# A nanobody against a helical face of replication protein A

The target was replication protein A from Bacilli, possibly a single domain of it: MNDIREANIEDTKPNQPNHTDHLQKQSDEEALKHLELQEMPEDTKRYMNNFSAKEIQIIKSVILKAKRSFNDLYGEVYMLEDMDDELFTVLKRFKGIMVKKQEKLENMQGYLMRSILSELEEMRSTNMRRKNFENSPLNVFKS

The starting design was a nanobody of 113 residues: QVQLVESGGGLVQPGRSLRLSCAASGYRVEDLFNAWYRQAPGKQRELVASISLRGNTNYADSVKGRFTISRDNGKNTVYLQMNSLKPEDTAVYYCNVLGSDYWGQGTQVTVSS

This is the structural model for those sequences.
């Protein structure tokens, strides 16, 4: 509540946000969250709305770093859409742990990064088992 | 603050071996993907070897069977064992946290008669 409208009732009070300023900040936060989530895949995006805009910025940075690290390690071009289930699963588990420990996300970035990388390695291990079966010795015409 | 310090480079004759070390601080080497890159004069930096959280390794074709990446979690150190060195292996070798801007200063390896 700020002093403009609430000030006629709160004339002697120090600077307090009015209801209009609160609604503008809430609308600005939702707009920022929408912008930050544009490139996230659907299930991951939907779940990330459970975080604040500042937390989303951190999570997005960690996700993009993990994806880059994973693709660089294996020489792959996995897209975020290819890992939606994995990212969603990690974030859901991570949120539960963060709440249980009452820790700030800023202090758990390393844990989140390791969790994503581990999940992506499991995804690749599963894909490699399927790919190795499809690339049996009889398949001599691979590019 | 992440720091990577490479060591173990030098001048060696073809066919000899060197072991490079990357002493890491500011993170645990078992928590991220670690890599060795190299850059020869006038060439682009290229990935030589990498190691994942699970210990999965990848190598450039030019070094497969000769180079081995490993890590010692107790010493927080990443290694590159380079056997059967060739003149083509001459480069500055860099340790890197894969996908990041964290690089060491590099260590020179020169393979020459």
């Amino acid at each position: 509540m700020n002093d403009i409208r609430e000030a006629n009732i709160e004339d002697t009070k120090p600077n307090q946000p009015n209801h209009t300023d609160h609604l503008q900040k809430q609308s600005d936060e939702e707009a920022l969250k929408h912008l930050e989530l544009q490139e996230m895949p659907e299930d991951t995006k939907r779940y990330m709305n459970n975080f604040s805009a500042k937390e989303i910025q951190i999570i997005k940075s960690v996700i993009l770093k993990a994806k880059r690290s994973f693709n660089d390690l294996y020489g792959e071009v996995y897209m975020l859409e290819d890992m939606d289930d994995e990212l969603f699963t990690v974030l859901k588990r991570f949120k539960g742990i963060m709440v249980k420990k009452q820790e700030k996300l800023e202090n758990m970035q390393g844990y989140l990064m390791r969790s994503i990388l581990s999940e992506l390695e499991e995804m690749r291990s599963t894909n490699m088992r399927r790919k190795n079966f499809e690339n049996s010795p009889l398949n001599v015409f691979k590019s | 603050q992440v720091q990577l310090v490479e060591s173990g480079g030098g001048l060696v004759q073809p066919g000899r071996s060197l072991r490079l070390s990357c002493a890491a601080s500011g993170y645990r080497v078992e928590d991220l993907f670690n890599a060795w890159y190299r850059q020869a004069p006038g060439k682009q930096r290229e990935l030589v070897a990498s190691i994942s959280l699970r210990g999965n390794t990848n190598y450039a074709d030019s070094v497969k069977g000769r180079f081995t990446i490993s890590r010692d979690n107790g010493k927080n150190t990443v290694y590159l064992q380079m056997n059967s060195l060739k003149p083509e292996d001459t480069a500055v070798y860099y340790c890197n946290v894969l996908g990041s801007d964290y690089w060491g200063q590099g260590t020179q390896v020169t393979v020459s008669s």

Residues are numbered sequentially along each chain, not by an antibody scheme. All structures and binding effects described here came from calculation rather than experiment.

The nanobody sat across a helical face of the target. From its CDR1 loop, Phe33 lay against target Ser69, Phe70, Leu73, Leu117 and Glu121, while Leu32 met Met113 and Asp31 formed a salt bridge with Arg114. CDR2 gathered around target Glu121, with binder Arg54 reaching Glu122 and binder Asn56 hydrogen bonding to Tyr74. From CDR3, Leu98 rested on target Asp72 and Leu73. Each variant was compared with the incumbent, the best design up to that point.

## The CDR1 edge and CDR2

Changing binder glutamate 30 to serine was predicted to be harmless but no help. The glutamate had no lasting contact with the target, and the serine only grazed target Arg114. The position seemed to contribute little with either side chain, and the starting design remained the incumbent.

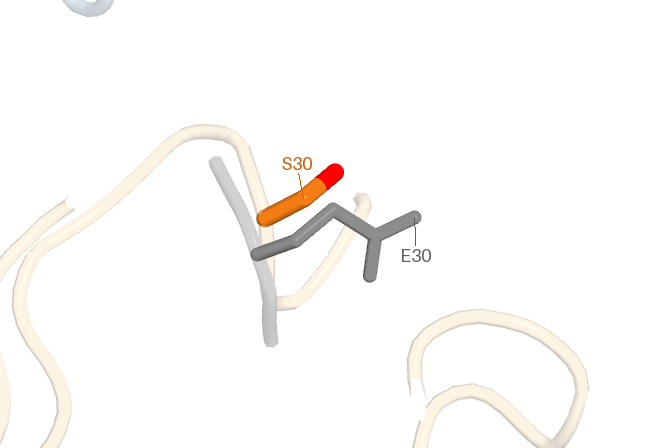
Glutamate 30 to serine, with no target residue near enough to draw; close-ups show old side chains in gray, new ones in orange and target residues in blue. Throughout, dashed lines are the polar contacts of just the one model drawn; the text goes by what most predictions agree on, which may be fewer bonds.

The variant taking binder isoleucine 51 to phenylalanine ranked far lower. Ile51 had only brushed target Leu73, and with phenylalanine the complex could not be modelled with confidence. The larger ring may have disturbed the nanobody's own packing beneath CDR2.

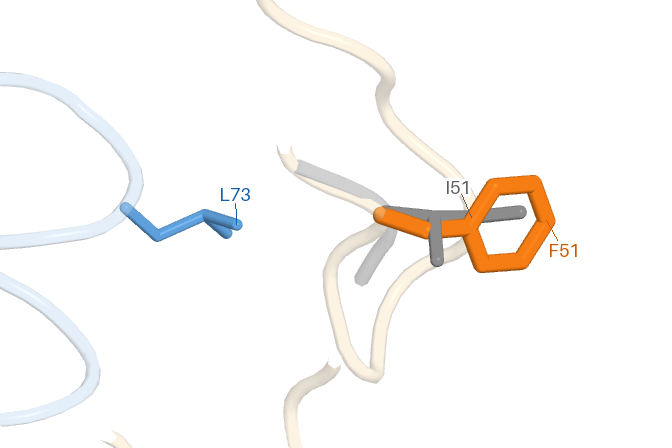
Isoleucine 51 to phenylalanine, laid onto the earlier design's pose, with target Leu73.

Substituting binder arginine 54 to glutamate was predicted to diminish binding sharply. Arg54 had lain against target Glu121, hydrogen bonded to it through the backbone and formed a salt bridge with Glu122. The variant had no reliable placement, plausibly because it brought a negative charge to an already acidic patch.

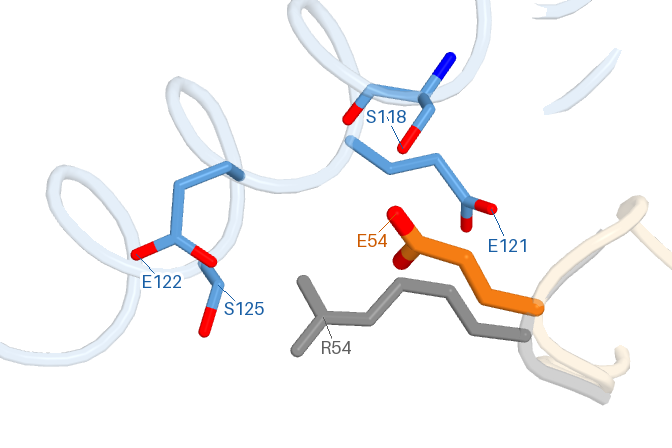
Arginine 54 to glutamate, laid onto the earlier design's pose, with target Ser118, Glu121, Glu122 and Ser125.

## Around target Leu73

With binder leucine 98 to isoleucine, the modelled interface deteriorated. Isoleucine kept the backbone hydrogen bond to target Ser69 and the packing on Leu73, but no longer met Asp72. Elsewhere, binder Asn56 lost its hydrogen bond to target Tyr74. The two isomers are similarly hydrophobic, so branching closer to the backbone probably fitted this surface less well.

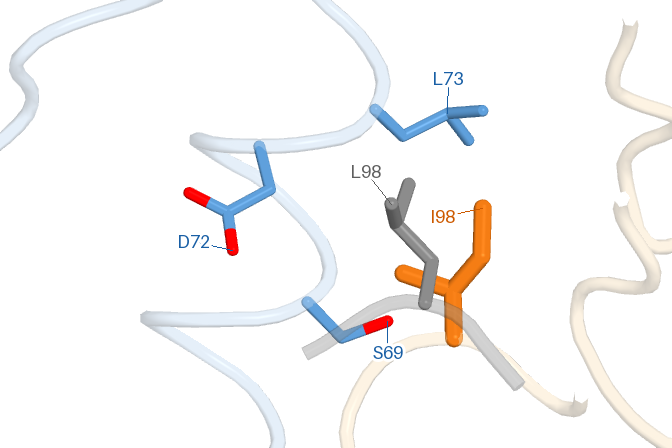
Leucine 98 to isoleucine, with target Ser69, Asp72 and Leu73.

Binder serine 50 to lysine was predicted to be harmful. The serine had made only glancing contact with target Leu73, and the lysine variant's position on the target was uncertain. A long, charged side chain may have been hard to accommodate there.

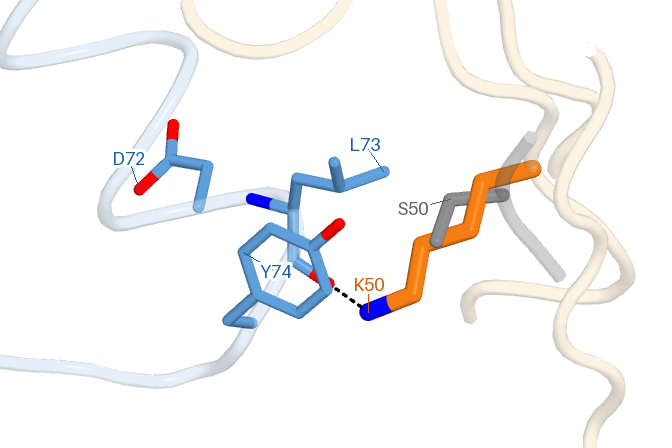
Serine 50 to lysine, with target Asp72, Leu73 and Tyr74.

Binder serine 50 to glutamine ranked far below the incumbent. Again the serine's light touch on target Leu73 gave way to a complex with no dependable arrangement. Because glutamine is neutral, length looked a likelier shared cause than charge.

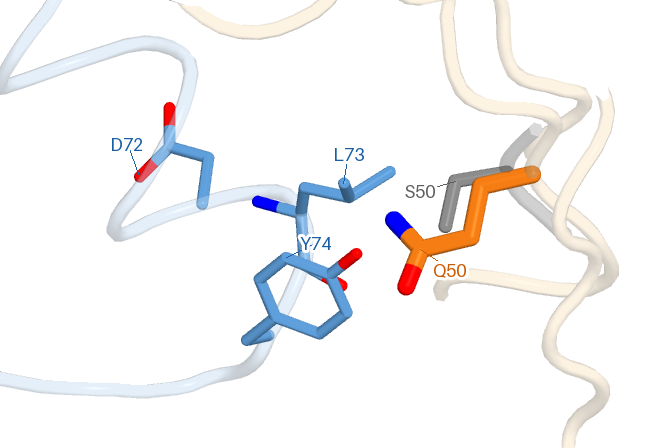
Serine 50 to glutamine, with target Asp72, Leu73 and Tyr74.

## The base of CDR1 and the neighboring strand

Changing binder asparagine 34 to histidine was predicted to be helpful, and this variant became the incumbent. Neither residue held a steady contact with the target, so the contacts did not explain the gain. An indirect effect on the loop carrying binder Phe33 was one possibility.

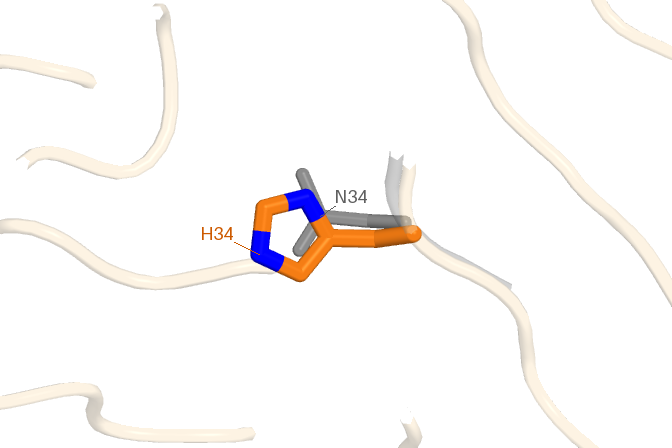
Asparagine 34 to histidine, with no target residue near enough to draw.

On the His34 background, binder serine 50 to arginine was predicted to diminish binding greatly. Where serine had just skimmed target Leu73, arginine packed against it and hydrogen bonded to the backbone of Asp72. These added contacts did not account for the drop, but the result was consistent with a position that had little room for long side chains.

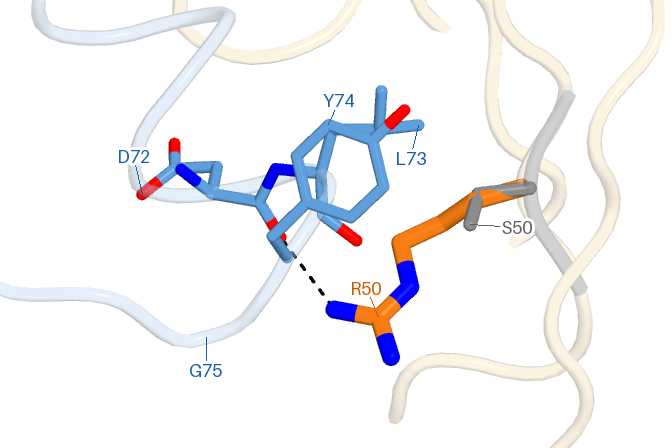
Serine 50 to arginine, with target Asp72, Leu73, Tyr74 and Gly75.

## CDR3 near target Arg68

The modelled interface deteriorated with binder glycine 99 to alanine. Glycine had made a backbone hydrogen bond to target Arg68, which alanine exchanged for packing on Arg68 and Ser69. Glycine permits backbone shapes and close approaches that even a methyl group can hinder, and the hydrogen bond may have depended on that freedom.

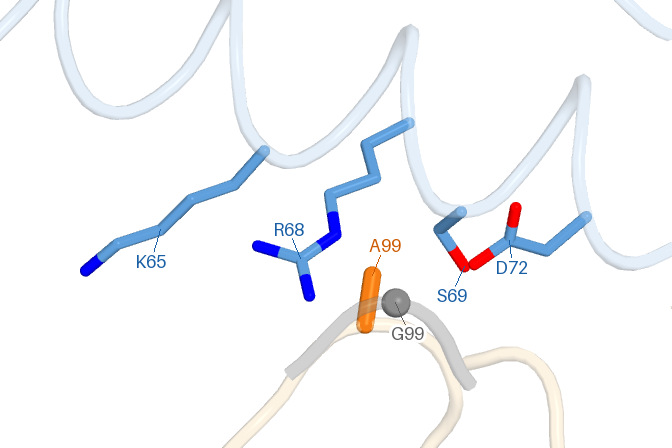
Glycine 99 to alanine, with target Lys65, Arg68, Ser69 and Asp72.

Binder aspartate 101 to tryptophan was predicted to be very harmful. The aspartate had only fleetingly met target Arg68, and no trustworthy complex emerged with tryptophan. Losing a negative charge near a basic stretch of the target could have been responsible, as could adding a bulky ring.

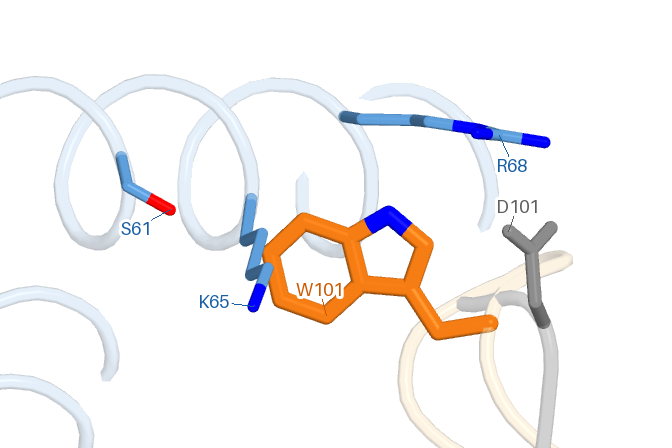
Aspartate 101 to tryptophan, laid onto the earlier design's pose, with target Ser61, Lys65 and Arg68.

## CDR1 against target Met113

Substituting binder leucine 32 to tyrosine was predicted to boost binding substantially, and Tyr32 was carried forward alongside His34. Like leucine, tyrosine packed on target Met113. The new contacts appeared elsewhere: binder Asp31 settled against target Gly110, and binder Ser52 gained packing on Leu73 and a hydrogen bond to Tyr74. Aromatic rings often pair well with methionine, and this one may have seated the nanobody in a way that benefited both loops.

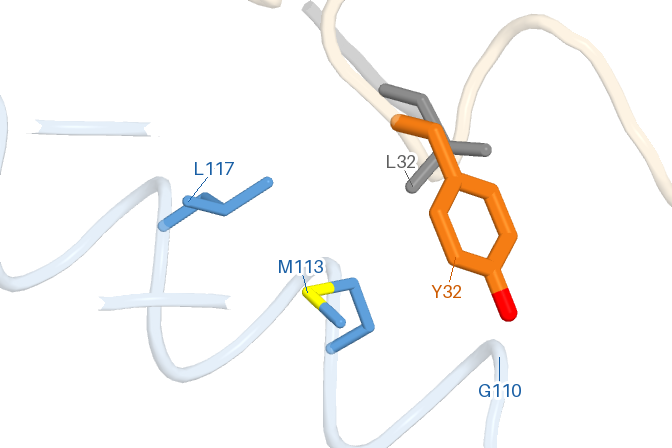
Leucine 32 to tyrosine, with target Gly110, Met113 and Leu117.

## The interface rim and the start of CDR2

The variant with binder serine 100 to threonine ranked higher and became the incumbent, retaining Tyr32 and His34. Serine had lacked any consistent target contact, whereas threonine packed on target Lys65. Its extra methyl group probably found the hydrocarbon part of the lysine side chain while the residue stayed small and polar.

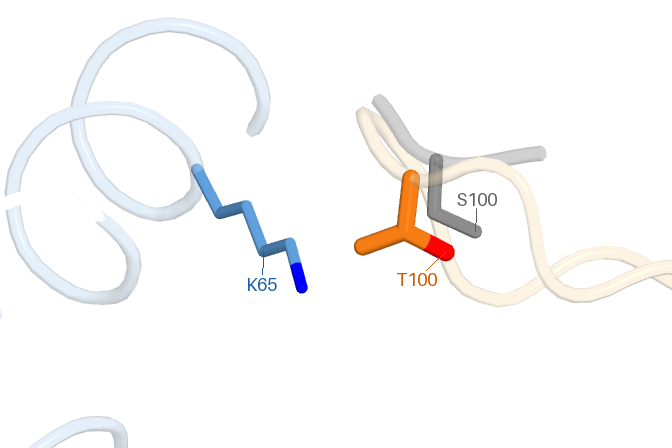
Serine 100 to threonine, with target Lys65.

Binder isoleucine 51 to threonine left the ranking about level, and isoleucine was retained. Both residues just grazed target Leu73, although neighboring binder Ser50 lost the packing it had by then acquired on that leucine. Threonine shares isoleucine's branching near the backbone, so together with the phenylalanine result this suggested that compact shape mattered more than hydrophobicity.

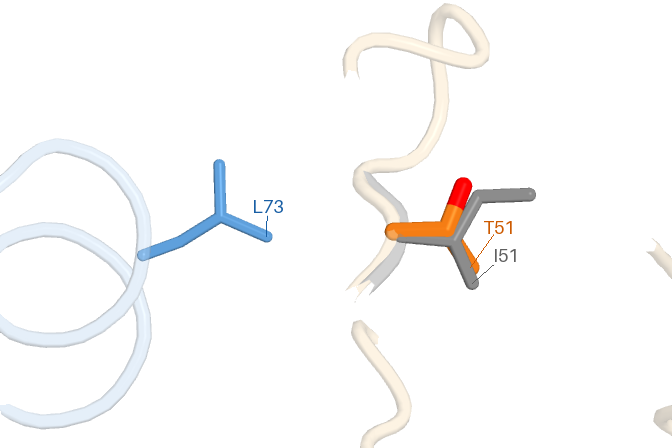
Isoleucine 51 to threonine, with target Leu73.

Changing binder tyrosine 102 to threonine was predicted to be essentially neutral, and the incumbent stood. The tyrosine's faint contact with target Lys65 disappeared, as did the packing of binder Ser50 on target Leu73. The ring at this position apparently added little.

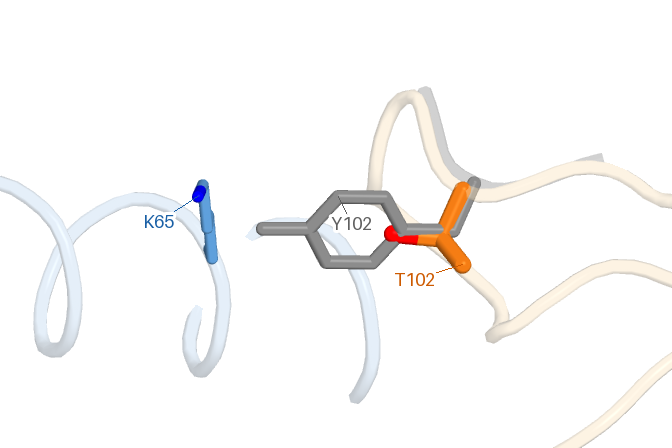
Tyrosine 102 to threonine, with target Lys65.

## CDR1 along target Gly110 to Arg114

With binder tyrosine 32 to isoleucine, the modelled interface deteriorated markedly. In the incumbent, tyrosine covered target Gly110 as well as Met113. Isoleucine kept Met113 but touched Leu117 in place of Gly110. A glycine leaves an open patch on a helix, which a flat ring probably covered better than either leucine or isoleucine could.

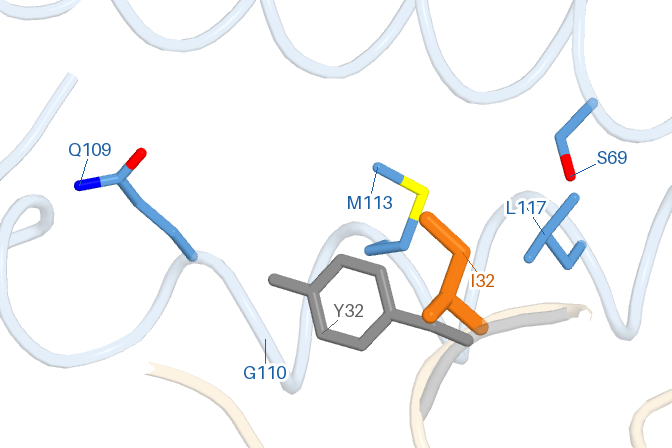
Tyrosine 32 to isoleucine, with target Ser69, Gln109, Gly110, Met113 and Leu117.

Binder aspartate 31 to asparagine ranked about even with the incumbent and was not adopted. Asparagine preserved the packing on target Gly110 and Arg114, with a hydrogen bond to Arg114 replacing the salt bridge. Binder Arg28 also ceased to sit close to that similarly charged arginine. Relief of this repulsion may have offset the weaker pairing, or the negative charge may simply have been dispensable.

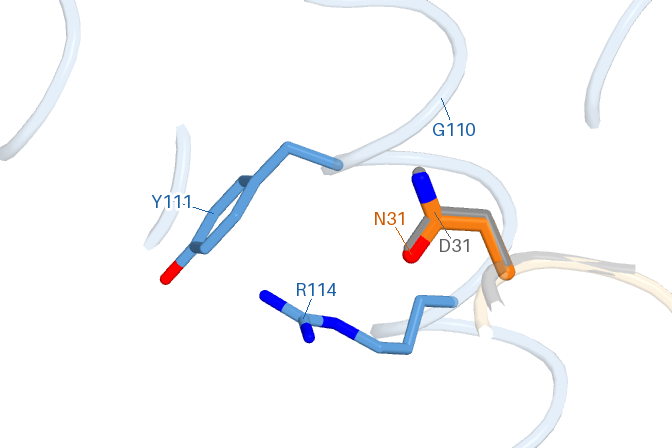
Aspartate 31 to asparagine, with target Gly110, Tyr111 and Arg114.

## CDR2 beside target Leu73 and Tyr74

Binder serine 50 to lysine, now in a design carrying Tyr32, His34 and Thr100, was again predicted to be harmful. Lysine kept the serine's packing on target Leu73 and added hydrogen bonds to the backbone of Asp72 and Leu73. However, target Tyr74 lost its packing with binder Phe33 and its hydrogen bonds with binder Ser52 and Asn56. The long side chain seemed to win its own contacts at the expense of its neighbors.

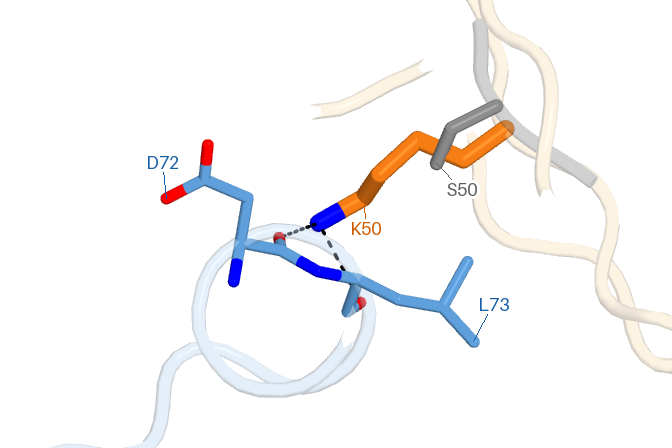
Serine 50 to lysine in the later design, with target Asp72 and Leu73.

## The resulting design and the target's preferences

The best design combined leucine 32 to tyrosine, asparagine 34 to histidine and serine 100 to threonine. It ranked far higher than the start, and its interface was predicted with confidence.

Its sequence was: QVQLVESGGGLVQPGRSLRLSCAASGYRVEDYFHAWYRQAPGKQRELVASISLRGNTNYADSVKGRFTISRDNGKNTVYLQMNSLKPEDTAVYYCNVLGTDYWGQGTQVTVSS

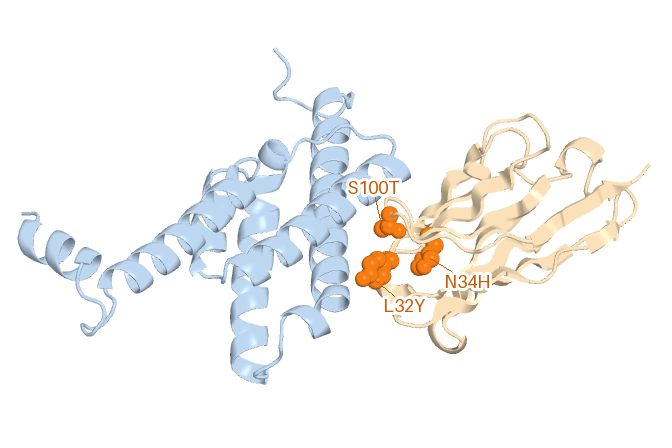
The whole final complex, with the target in pale blue, the binder in pale orange and the side chains that differ from the start as orange spheres.

The predictions favored an aromatic center, with binder Tyr32 over target Gly110 and Met113, and binder Phe33 among Phe70, Leu73, Tyr74 and Leu117. Binder Leu53 added packing on target Arg114 and Leu117, while binder Ser52, Asn56 and Asn58 supplied hydrogen bonds around Leu73, Tyr74 and Glu121. Phe33 and these supporting residues were never varied, so their importance was inferred from contacts alone.

Around that center, the models favored a positive side chain at binder position 54 facing target Glu121 and Glu122, and either aspartate or asparagine at 31 facing Arg114. In CDR3 they preferred leucine at 98, glycine at 99 and threonine at 100 against target Lys65. Histidine was favored at 34 for reasons that remained unclear, and positions 30 and 102 tolerated the smaller residues tried.

The predictions argued against long side chains at binder position 50, even when they made new hydrogen bonds, and against large rings at 51 and 101. They also disfavored a negative charge at 54, isoleucine at 98, alanine at 99 and an aliphatic residue in place of the ring at 32.